The target is an F5/8 type C domain-containing protein from a Paenibacillus species.

Target sequence: MNQYRTLKYKTSTNPGSNETVNMPSIETAAWNNMRGKVVSNQTGTLNLQQSDDGTTWDTLTTVSISASTPVKFNEPCCAAYFRVQYVNGAIAATVFRLSIYADPYS

Starting minibinder sequence: LHLLDLKSLKRVLKRFSERQKRRFIEYVRQMIENPYFSERAILRFIREQGREYGYTPSEREVRNVLEALKQ

Structure prediction before any mutation:
Amino acid sequence: MNQYRTLKYKTSTNPGSNETVNMPSIETAAWNNMRGKVVSNQTGTLNLQQSDDGTTWDTLTTVSISASTPVKFNEPCCAAYFRVQYVNGAIAATVFRLSIYADPYS
Amino acid sequence: LHLLDLKSLKRVLKRFSERQKRRFIEYVRQMIENPYFSERAILRFIREQGREYGYTPSEREVRNVLEALKQ
């Protein structure tokens, strides 16, 4: 019985130059959608991925991250697992904040 | 025994950079404290992170890592 939006995780560990970060996968069965935000002081790419089996990932939404411009996302759960993949640009970030919440099914 | 837990943690993290270790510990500890992450989800994450950096741990090693990080 999920009545509230629930924080799944957050991180402020800065991604390095050209680093790809695969964040923890979230089982979607109890959740309607995943919401979050990202702020980085360097460019990067936010890949919002879903998977039926937890191993083969489809990127359903890609968002370009501009330096110091907050980006929000809200993705409907379309598969059994959800994951954020962050691909940092050529310059290592020195400010990075990401949080992700799951919304209950209404 | 916690000695086996620390050995497994060291082995899994051997190929991680310092940034990768910090991020890994940050994630796993948050997952442990979050009632909406199952033990199976945490174990999967540990296995996947090891594999990503070049060492796929056994099921026992993954459990030992989880126990080490609960300390």
């Amino acid at each position: 019985m999920n009545q509230y939006r629930t924080l799944k995780y957050k991180t402020s560990t800065n991604p390095g130059s050209n680093e790809t970060v695969n964040m923890p996968s979230i089982e979607t069965a109890a959740w309607n959608n995943m919401r979050g935000k990202v702020v980085s002081n360097q460019t990067g790419t936010l890949n919002l991925q879903q998977s039926d089996d937890g191993t083969t990932w489809d990127t359903l939404t890609t968002v370009s991250i501009s330096a110091s411009t907050p980006v929000k996302f809200n993705e409907p759960c379309c598969a059994a697992y959800f994951r954020v993949q962050y691909v940092n640009g050529a310059i290592a970030a020195t400010v990075f904040r990401l949080s992700i919440y799951a919304d209950p099914y209404s | 025994l916690h000695l086996l837990d620390l050995k497994s943690l060291k082995r899994v993290l051997k190929r991680f950079s310092e940034r990768q270790k910090r991020r890994f510990i940050e994630y796993v500890r948050q997952m442990i404290e979050n009632p909406y992450f199952s033990e199976r989800a945490i174990l999967r994450f540990i296995r996947e992170q090891g594999r990503e950096y070049g060492y796929t741990p056994s099921e026992r090693e993954v459990r030992n890592v989880l126990e080490a990080l609960k300390q």

Every structure here, and every gain, loss or tie, is a computed estimate rather than a measurement.

## Variant 1: Arg23Gln

The swap Arg23Gln, in the binder's second helix, makes predicted affinity fall sharply. The arginine lies against the target's Thr13 and Val21, hydrogen-bonds to its Asn14 backbone and forms a salt bridge with its Glu19. With glutamine, the binder cannot be placed reliably, probably because this shorter, neutral side chain lacks the necessary reach and charge.

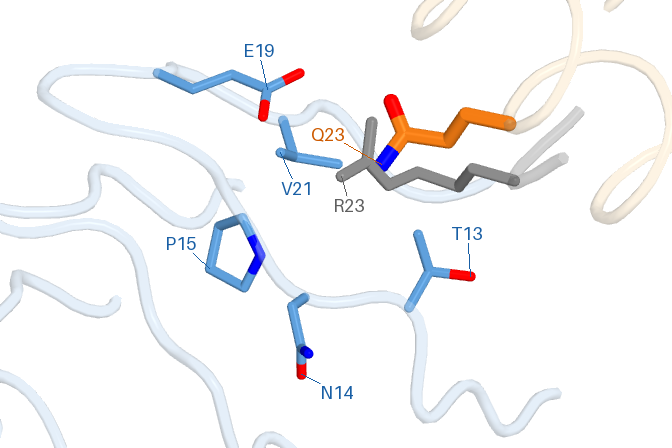
Arg23Gln near Thr13, Asn14, Glu19 and Val21, with the old side chain gray, the new one orange and target residues blue. Each close-up shows one of several predicted models, with close polar atoms joined by dashes; the discussion ignores those that don't recur across predictions.

## Variant 2: Tyr36His and Arg44Gln

Together, Tyr36His and Arg44Gln rank better than the starting design. In the binder's loop, histidine keeps the tyrosine's contacts with target Thr6 and Trp31 and its backbone hydrogen bond to target Lys8. In helix 3, glutamine gives up the arginine's contact with target Tyr81. These contacts do not explain the gain, and neither swap can be credited alone. Both enter the running best.

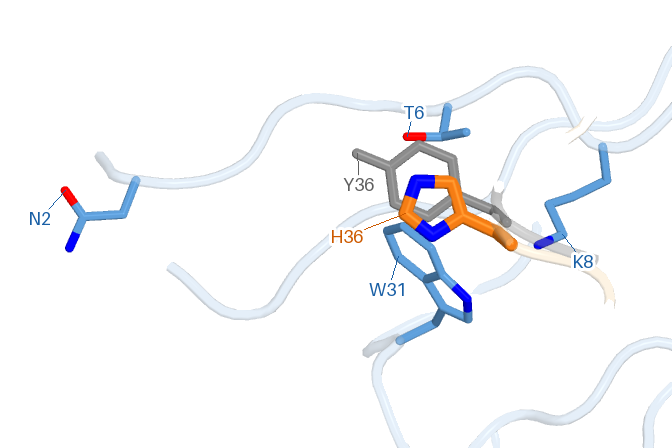
Tyr36His beside target Thr6, Lys8 and Trp31.

## Variant 3: Arg19Lys and Asn34Val

With Arg19Lys and Asn34Val, the binder is predicted to bind far more weakly. Binder Arg19 hydrogen-bonds to the target's Asn14 backbone and rests against its Pro15 and Gly16, while binder Asn34 hydrogen-bonds to the backbone of target Leu7 and Lys8. The variant has no dependable docked position. Lysine lacks arginine's broad, flat head, and valine's side chain cannot hydrogen-bond, so either swap could be responsible.

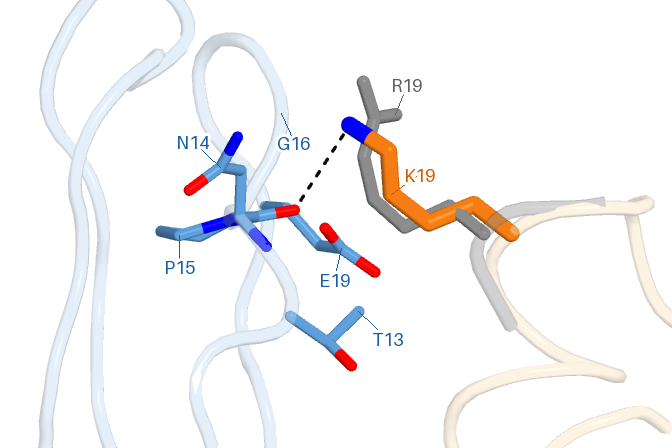
Arg19Lys beside target Asn14, Pro15 and Gly16.

## Variant 4: Gln30Glu

Gln30Glu, in helix 2, is predicted to be very harmful. The glutamine lies along target Tyr9 and Lys10 and hydrogen-bonds to the latter's backbone, whereas glutamate only grazes them. Although similar in shape, glutamate cannot donate a hydrogen bond, and its charge may be costly to hold against this strand.

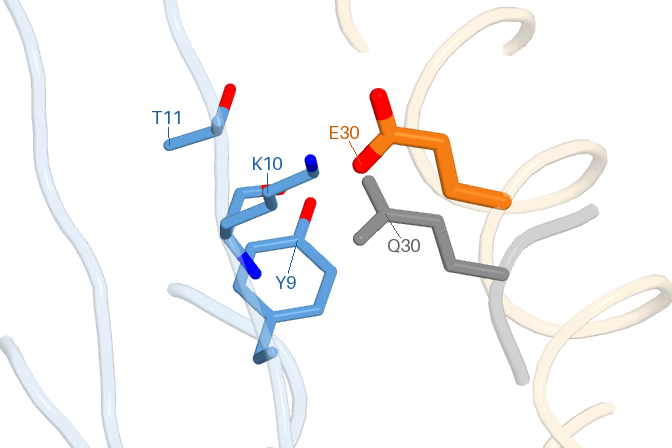
Gln30Glu next to target Tyr9, Lys10 and Thr11.

## Variant 5: Arg19Leu

Predicted affinity falls steeply with Arg19Leu. Leucine only brushes the target's loop around Asn14, losing the arginine's hydrogen bond and close fit, and binder Glu26 also loses its bond to the target's Ser12 backbone. This swap isolates position 19 and suggests that the loop's exposed backbone favors a long hydrogen-bond donor.

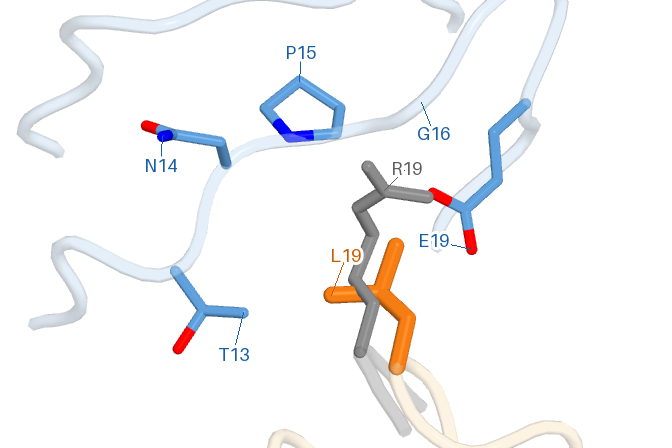
Arg19Leu near target Thr13, Asn14, Pro15 and Gly16.

## Variant 6: Gln30Gly and Ala41Glu

The pair Gln30Gly and Ala41Glu ranks about level with the running best and is not kept. Glycine forfeits the contacts with target Tyr9 and Lys10. Where alanine only skims target Glu27, the new glutamate bonds to that residue's backbone and forms a salt bridge with target Lys8, though it brings like charges together.

Elsewhere, binder Glu48 gains a hydrogen bond to target Ser25, while binder Arg19, Glu26 and His36 lose contact with target Pro15, Ser12 and Trp31, respectively. Gains may offset losses, or emptying position 30 may simply cost less than charging it.

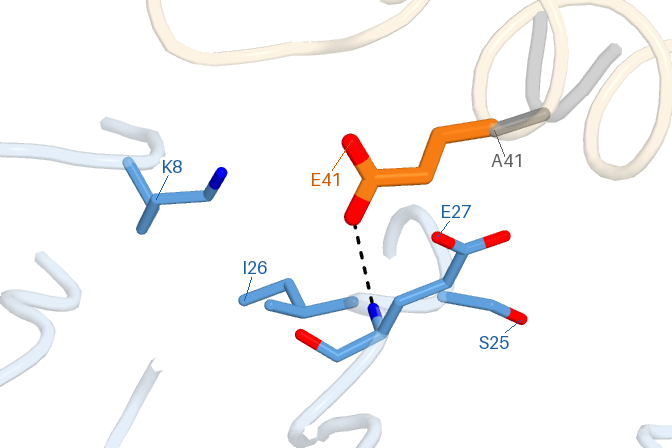
Ala41Glu with target Lys8, Ser25, Ile26 and Glu27.

## Variant 7: Leu3Pro

Leu3Pro ranks worse than the running best. Neither residue makes lasting contact with the target, so the interface offers no explanation. Proline lacks a backbone NH and may unsettle the binder's first helix.

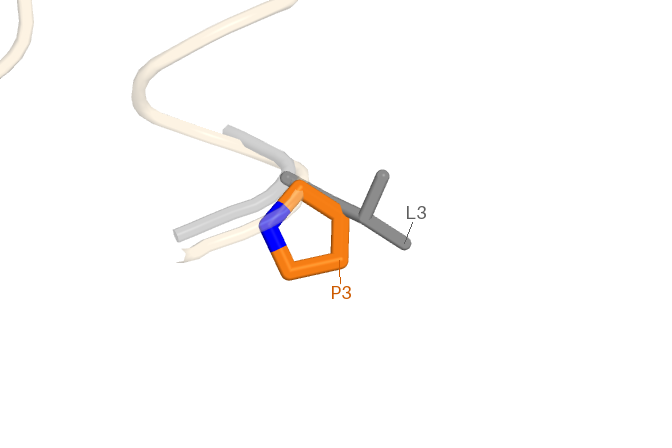
Leu3Pro, with no target residue close enough to be drawn.

## Variant 8: Arg22His

The helix 2 swap Arg22His is predicted to be harmful. Histidine hydrogen-bonds to target Thr13, which the arginine hardly reaches, but binder Glu26 loses its bond to the target's Ser12 backbone. Whether that trade causes the decline is unclear, but an added hydrogen bond evidently need not improve a design.

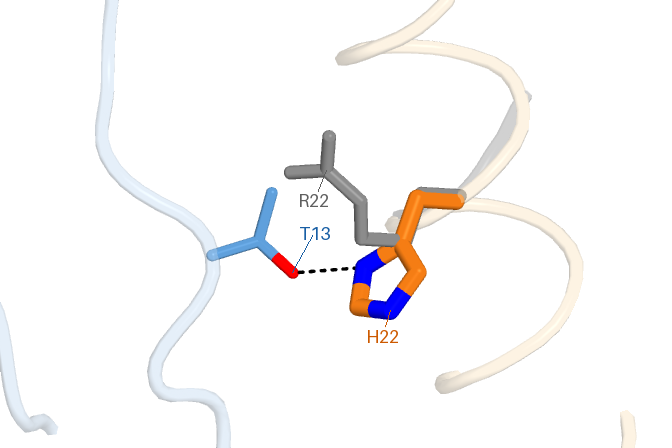
Arg22His beside target Thr13.

## Variant 9: Arg23Trp

With Arg23Trp, the design ranks far worse. No reliable complex emerges to replace the one in which arginine meets target Thr13, Asn14, Glu19 and Val21. Since both bulky tryptophan and polar glutamine do badly here, the site probably depends on a positive charge at the end of a long, flexible chain.

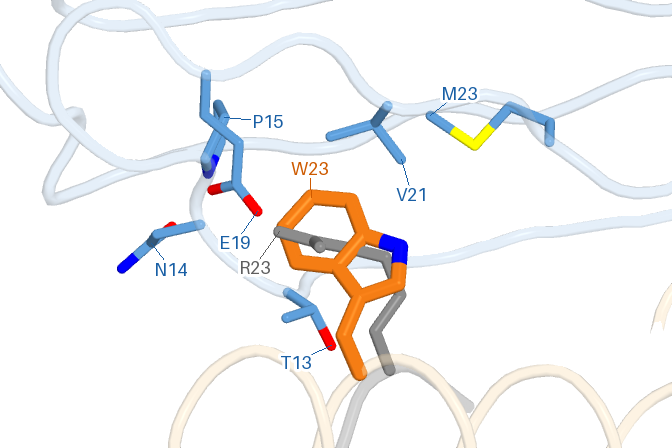
Arg23Trp among target Thr13, Asn14, Glu19 and Val21.

## Variant 10: Ala41Asn

Ala41Asn, in helix 3, is predicted to be helpful and joins the running best. Alanine only skims target Glu27, and asparagine makes light contact with both that residue and target Ser25. A small neutral amide plausibly suits this polar edge, although such faint contacts explain little of the gain.

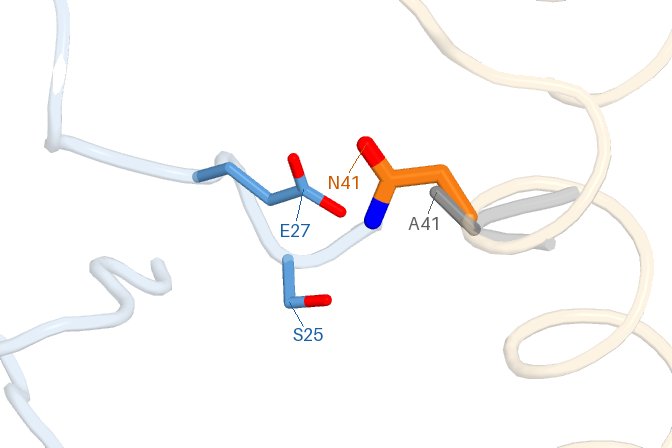
Ala41Asn near target Ser25 and Glu27.

## Variant 11: Gln20Glu

Predicted affinity hardly moves with Gln20Glu, and the glutamine stays. It only grazes target Glu19, whereas glutamate places a like charge nearby. Binder Arg19 gains contact with target Thr13, but binder Arg23 loses its bond to the target's Asn14 backbone, and binder Gln30 and Met31 slip off target Tyr9 and Pro24. The contacts do not explain why these losses cost so little.

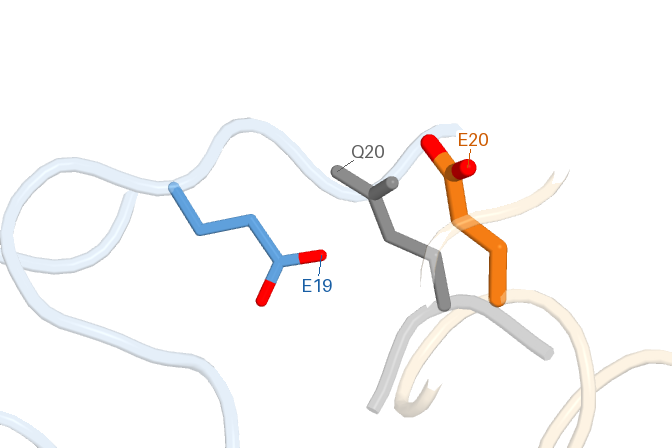
Gln20Glu beside target Glu19.

## Variant 12: Gln49Tyr

The variant carrying Gln49Tyr is predicted to bind much more weakly. From helix 3, the glutamine hydrogen-bonds to the backbone of target Asn22, while tyrosine finds no stable contact. Binder Asn41 gains a bond to target Glu27, but binder Tyr27 loses target Tyr9, and binder Asn34 loses its bond to the target's Lys8 backbone. The rigid ring may both miss glutamine's partner and shift the binder.

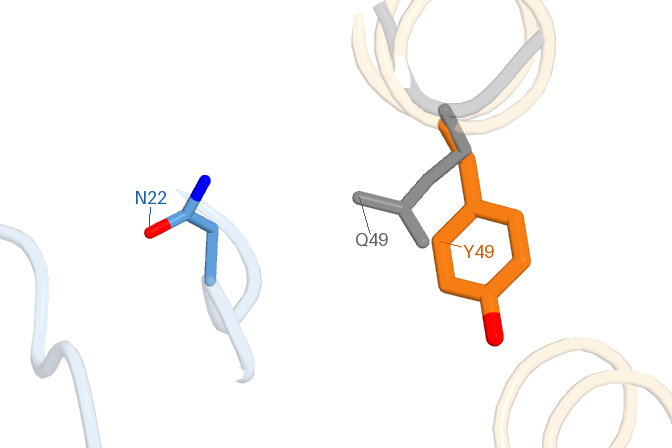
Gln49Tyr beside target Asn22.

## Variant 13: Glu48Gln

Glu48Gln is predicted to be harmless but brings no gain, so it is left out. The glutamate just brushes target Gly54, and glutamine makes no persistent contact. Charge seems to matter little at this fringe of the interface.

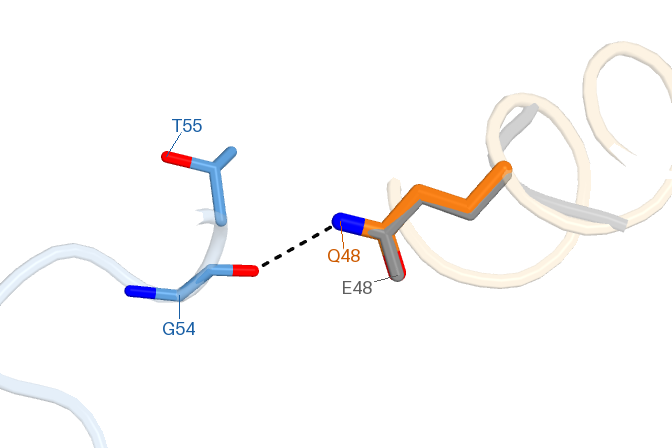
Glu48Gln near target Gly54 and Thr55.

## Variant 14: Glu26Leu and Arg40Tyr

Combining Glu26Leu with Arg40Tyr sends predicted affinity far down. Binder Glu26 hydrogen-bonds to target Thr11, Thr13 and the Ser12 backbone, while binder Arg40 forms a salt bridge with target Glu27 and a hydrogen bond to target Tyr81. The variant cannot be docked with any certainty. Leucine cannot accept hydrogen bonds and tyrosine cannot supply a positive charge, but their separate costs are unknown.

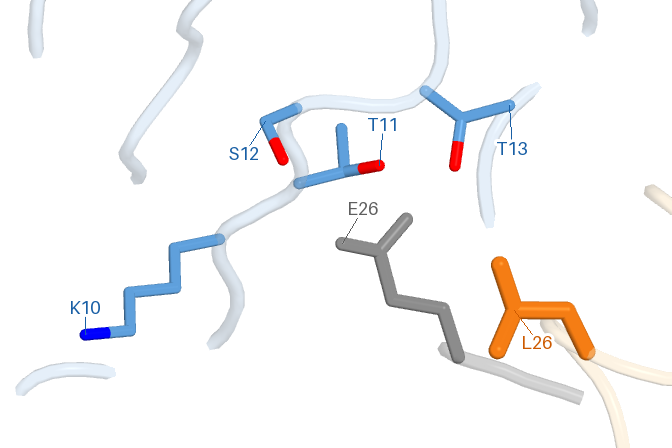
Glu26Leu against target Thr11, Ser12 and Thr13.

## Variant 15: Tyr27Leu

Predicted affinity rises with Tyr27Leu, and the swap enters the running best. The helix 2 tyrosine touches target Tyr9, Thr11, Met23 and Pro24, and leucine keeps all but Thr11. Binder Phe45 now reaches target Met23 and binder Gln20 bonds to target Glu19, suggesting that the smaller hydrophobic side chain lets its neighbors settle closer. Binder Glu26 loses its bond to the target's Ser12 backbone, so that bond appears dispensable.

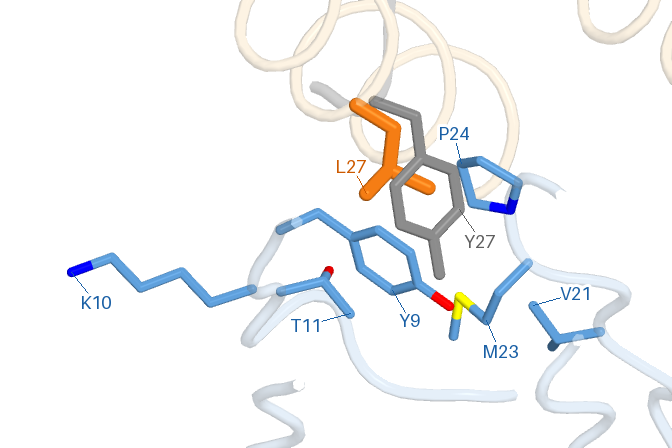
Tyr27Leu among target Tyr9, Thr11, Met23 and Pro24.

## Variant 16: Glu48Gln

Tried with Leu27 now in the binder, Glu48Gln again ranks about the same as the running best and is not kept. This time glutamine hydrogen-bonds to the backbone of target Gly54, which glutamate only grazes. An exposed bond like this may merely replace one to water.

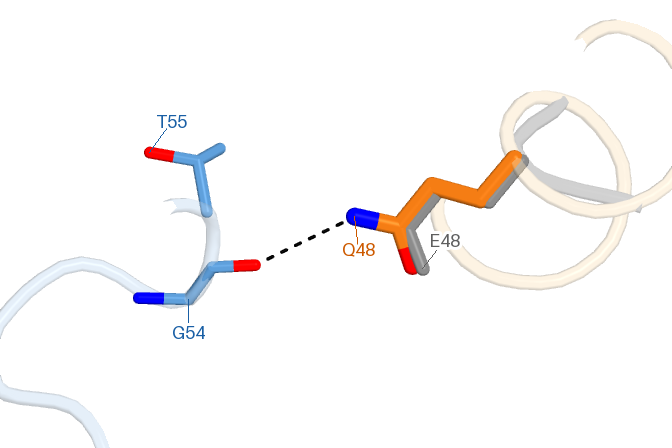
Glu48Gln beside target Gly54 and Thr55.

## Variant 17: Phe45Tyr

Phe45Tyr leaves predicted affinity essentially unchanged, and phenylalanine is retained. The helix 3 ring covers target Met23 and Pro24, while tyrosine keeps only the proline. Either aromatic ring seems adequate there, with no evident benefit from the hydroxyl.

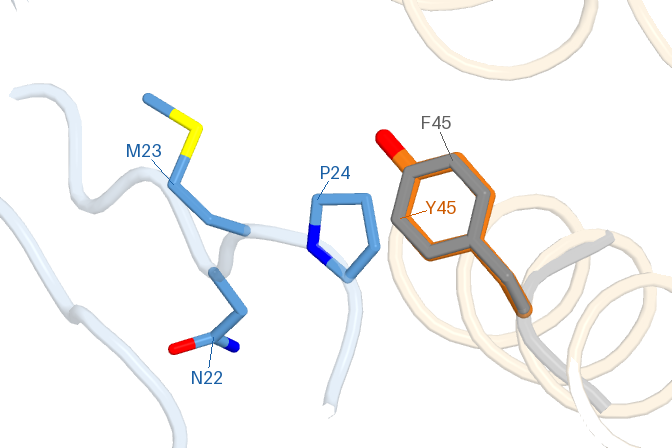
Phe45Tyr next to target Met23 and Pro24.

## Variant 18: His36Phe

The loop swap His36Phe is predicted to be neutral and is not carried forward. In the running best, histidine rests on target Trp31. Phenylalanine also reaches target Arg5, Thr6 and Leu7, but binder Phe45 loses target Met23. The wider contact may be offset by that loss.

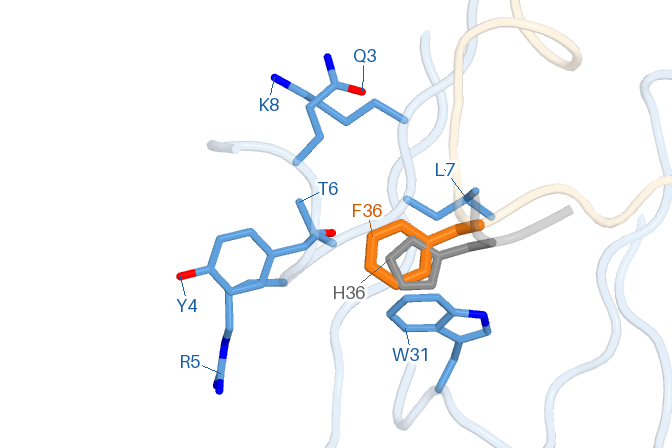
His36Phe with target Arg5, Thr6, Leu7 and Trp31.

## Variant 19: Gln20Asn and Arg23Gln

Gln20Asn and Arg23Gln together rank far worse. In the running best, binder Gln20 hydrogen-bonds to target Glu19, and binder Arg23 pairs with the same glutamate while contacting target Thr13, Asn14 and Val21. The variant yields no trustworthy binding arrangement. Arg23Gln alone produced a similar drop earlier, so it probably suffices here, leaving the effect of Gln20Asn unknown.

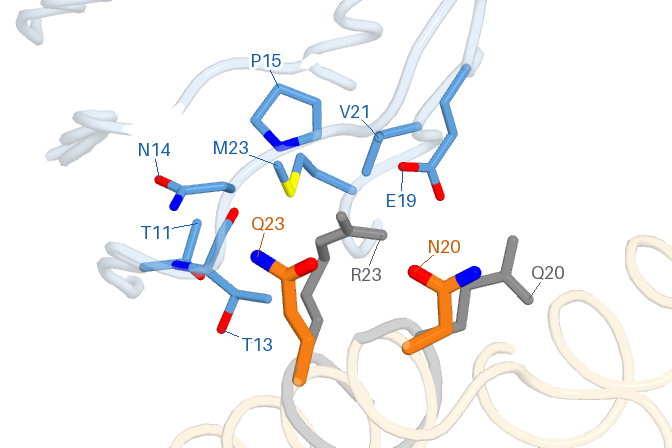
Arg23Gln and Gln20Asn laid onto the earlier design's pose, near target Thr13, Asn14, Glu19 and Val21.

## The resulting design

The overall best is variant 15, which carries Tyr27Leu, Tyr36His, Ala41Asn and Arg44Gln. It ranks far better than the start, and its interface is predicted with confidence.

Final sequence: LHLLDLKSLKRVLKRFSERQKRRFIELVRQMIENPHFSERNILQFIREQGREYGYTPSEREVRNVLEALKQ

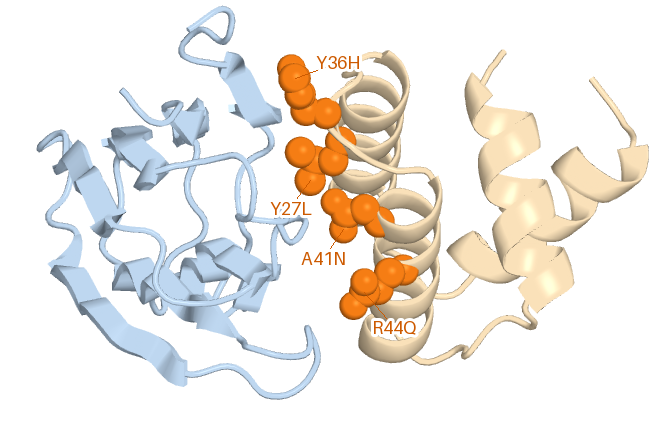
The whole final complex, with the target pale blue, the binder pale orange and side chains that differ from the start as orange spheres.

## What this target favors

The predictions favor a binder whose second helix presents long polar side chains to the target's stretch from Tyr9 to Glu19. Binder Arg19 and Arg23 both reach the Asn14 backbone, and Arg23 adds a salt bridge to target Glu19. Neutral Gln30 suits the target's Lys10 backbone, as Gln49 in helix 3 suits its Asn22 backbone. Binder Glu26, Asn34 and Arg40 also make polar contacts that seem worth keeping, though none was swapped alone.

Around target Tyr9, Met23 and Pro24, the predictions favor hydrophobic groups: leucine over tyrosine at binder position 27, alongside Met31 and an aromatic ring at 45. Binder Phe37, never varied, covers target Lys8 and Ile26. Asparagine is preferred to alanine at binder position 41, where it bonds to target Ser25 in the final model, while positions 20, 36 and 48 allow some latitude.

The changes to avoid, on these predictions, are replacing binder Arg19 or Arg23, putting glutamate at 30, tyrosine at 49 or histidine at 22, and introducing proline at position 3 of the first helix.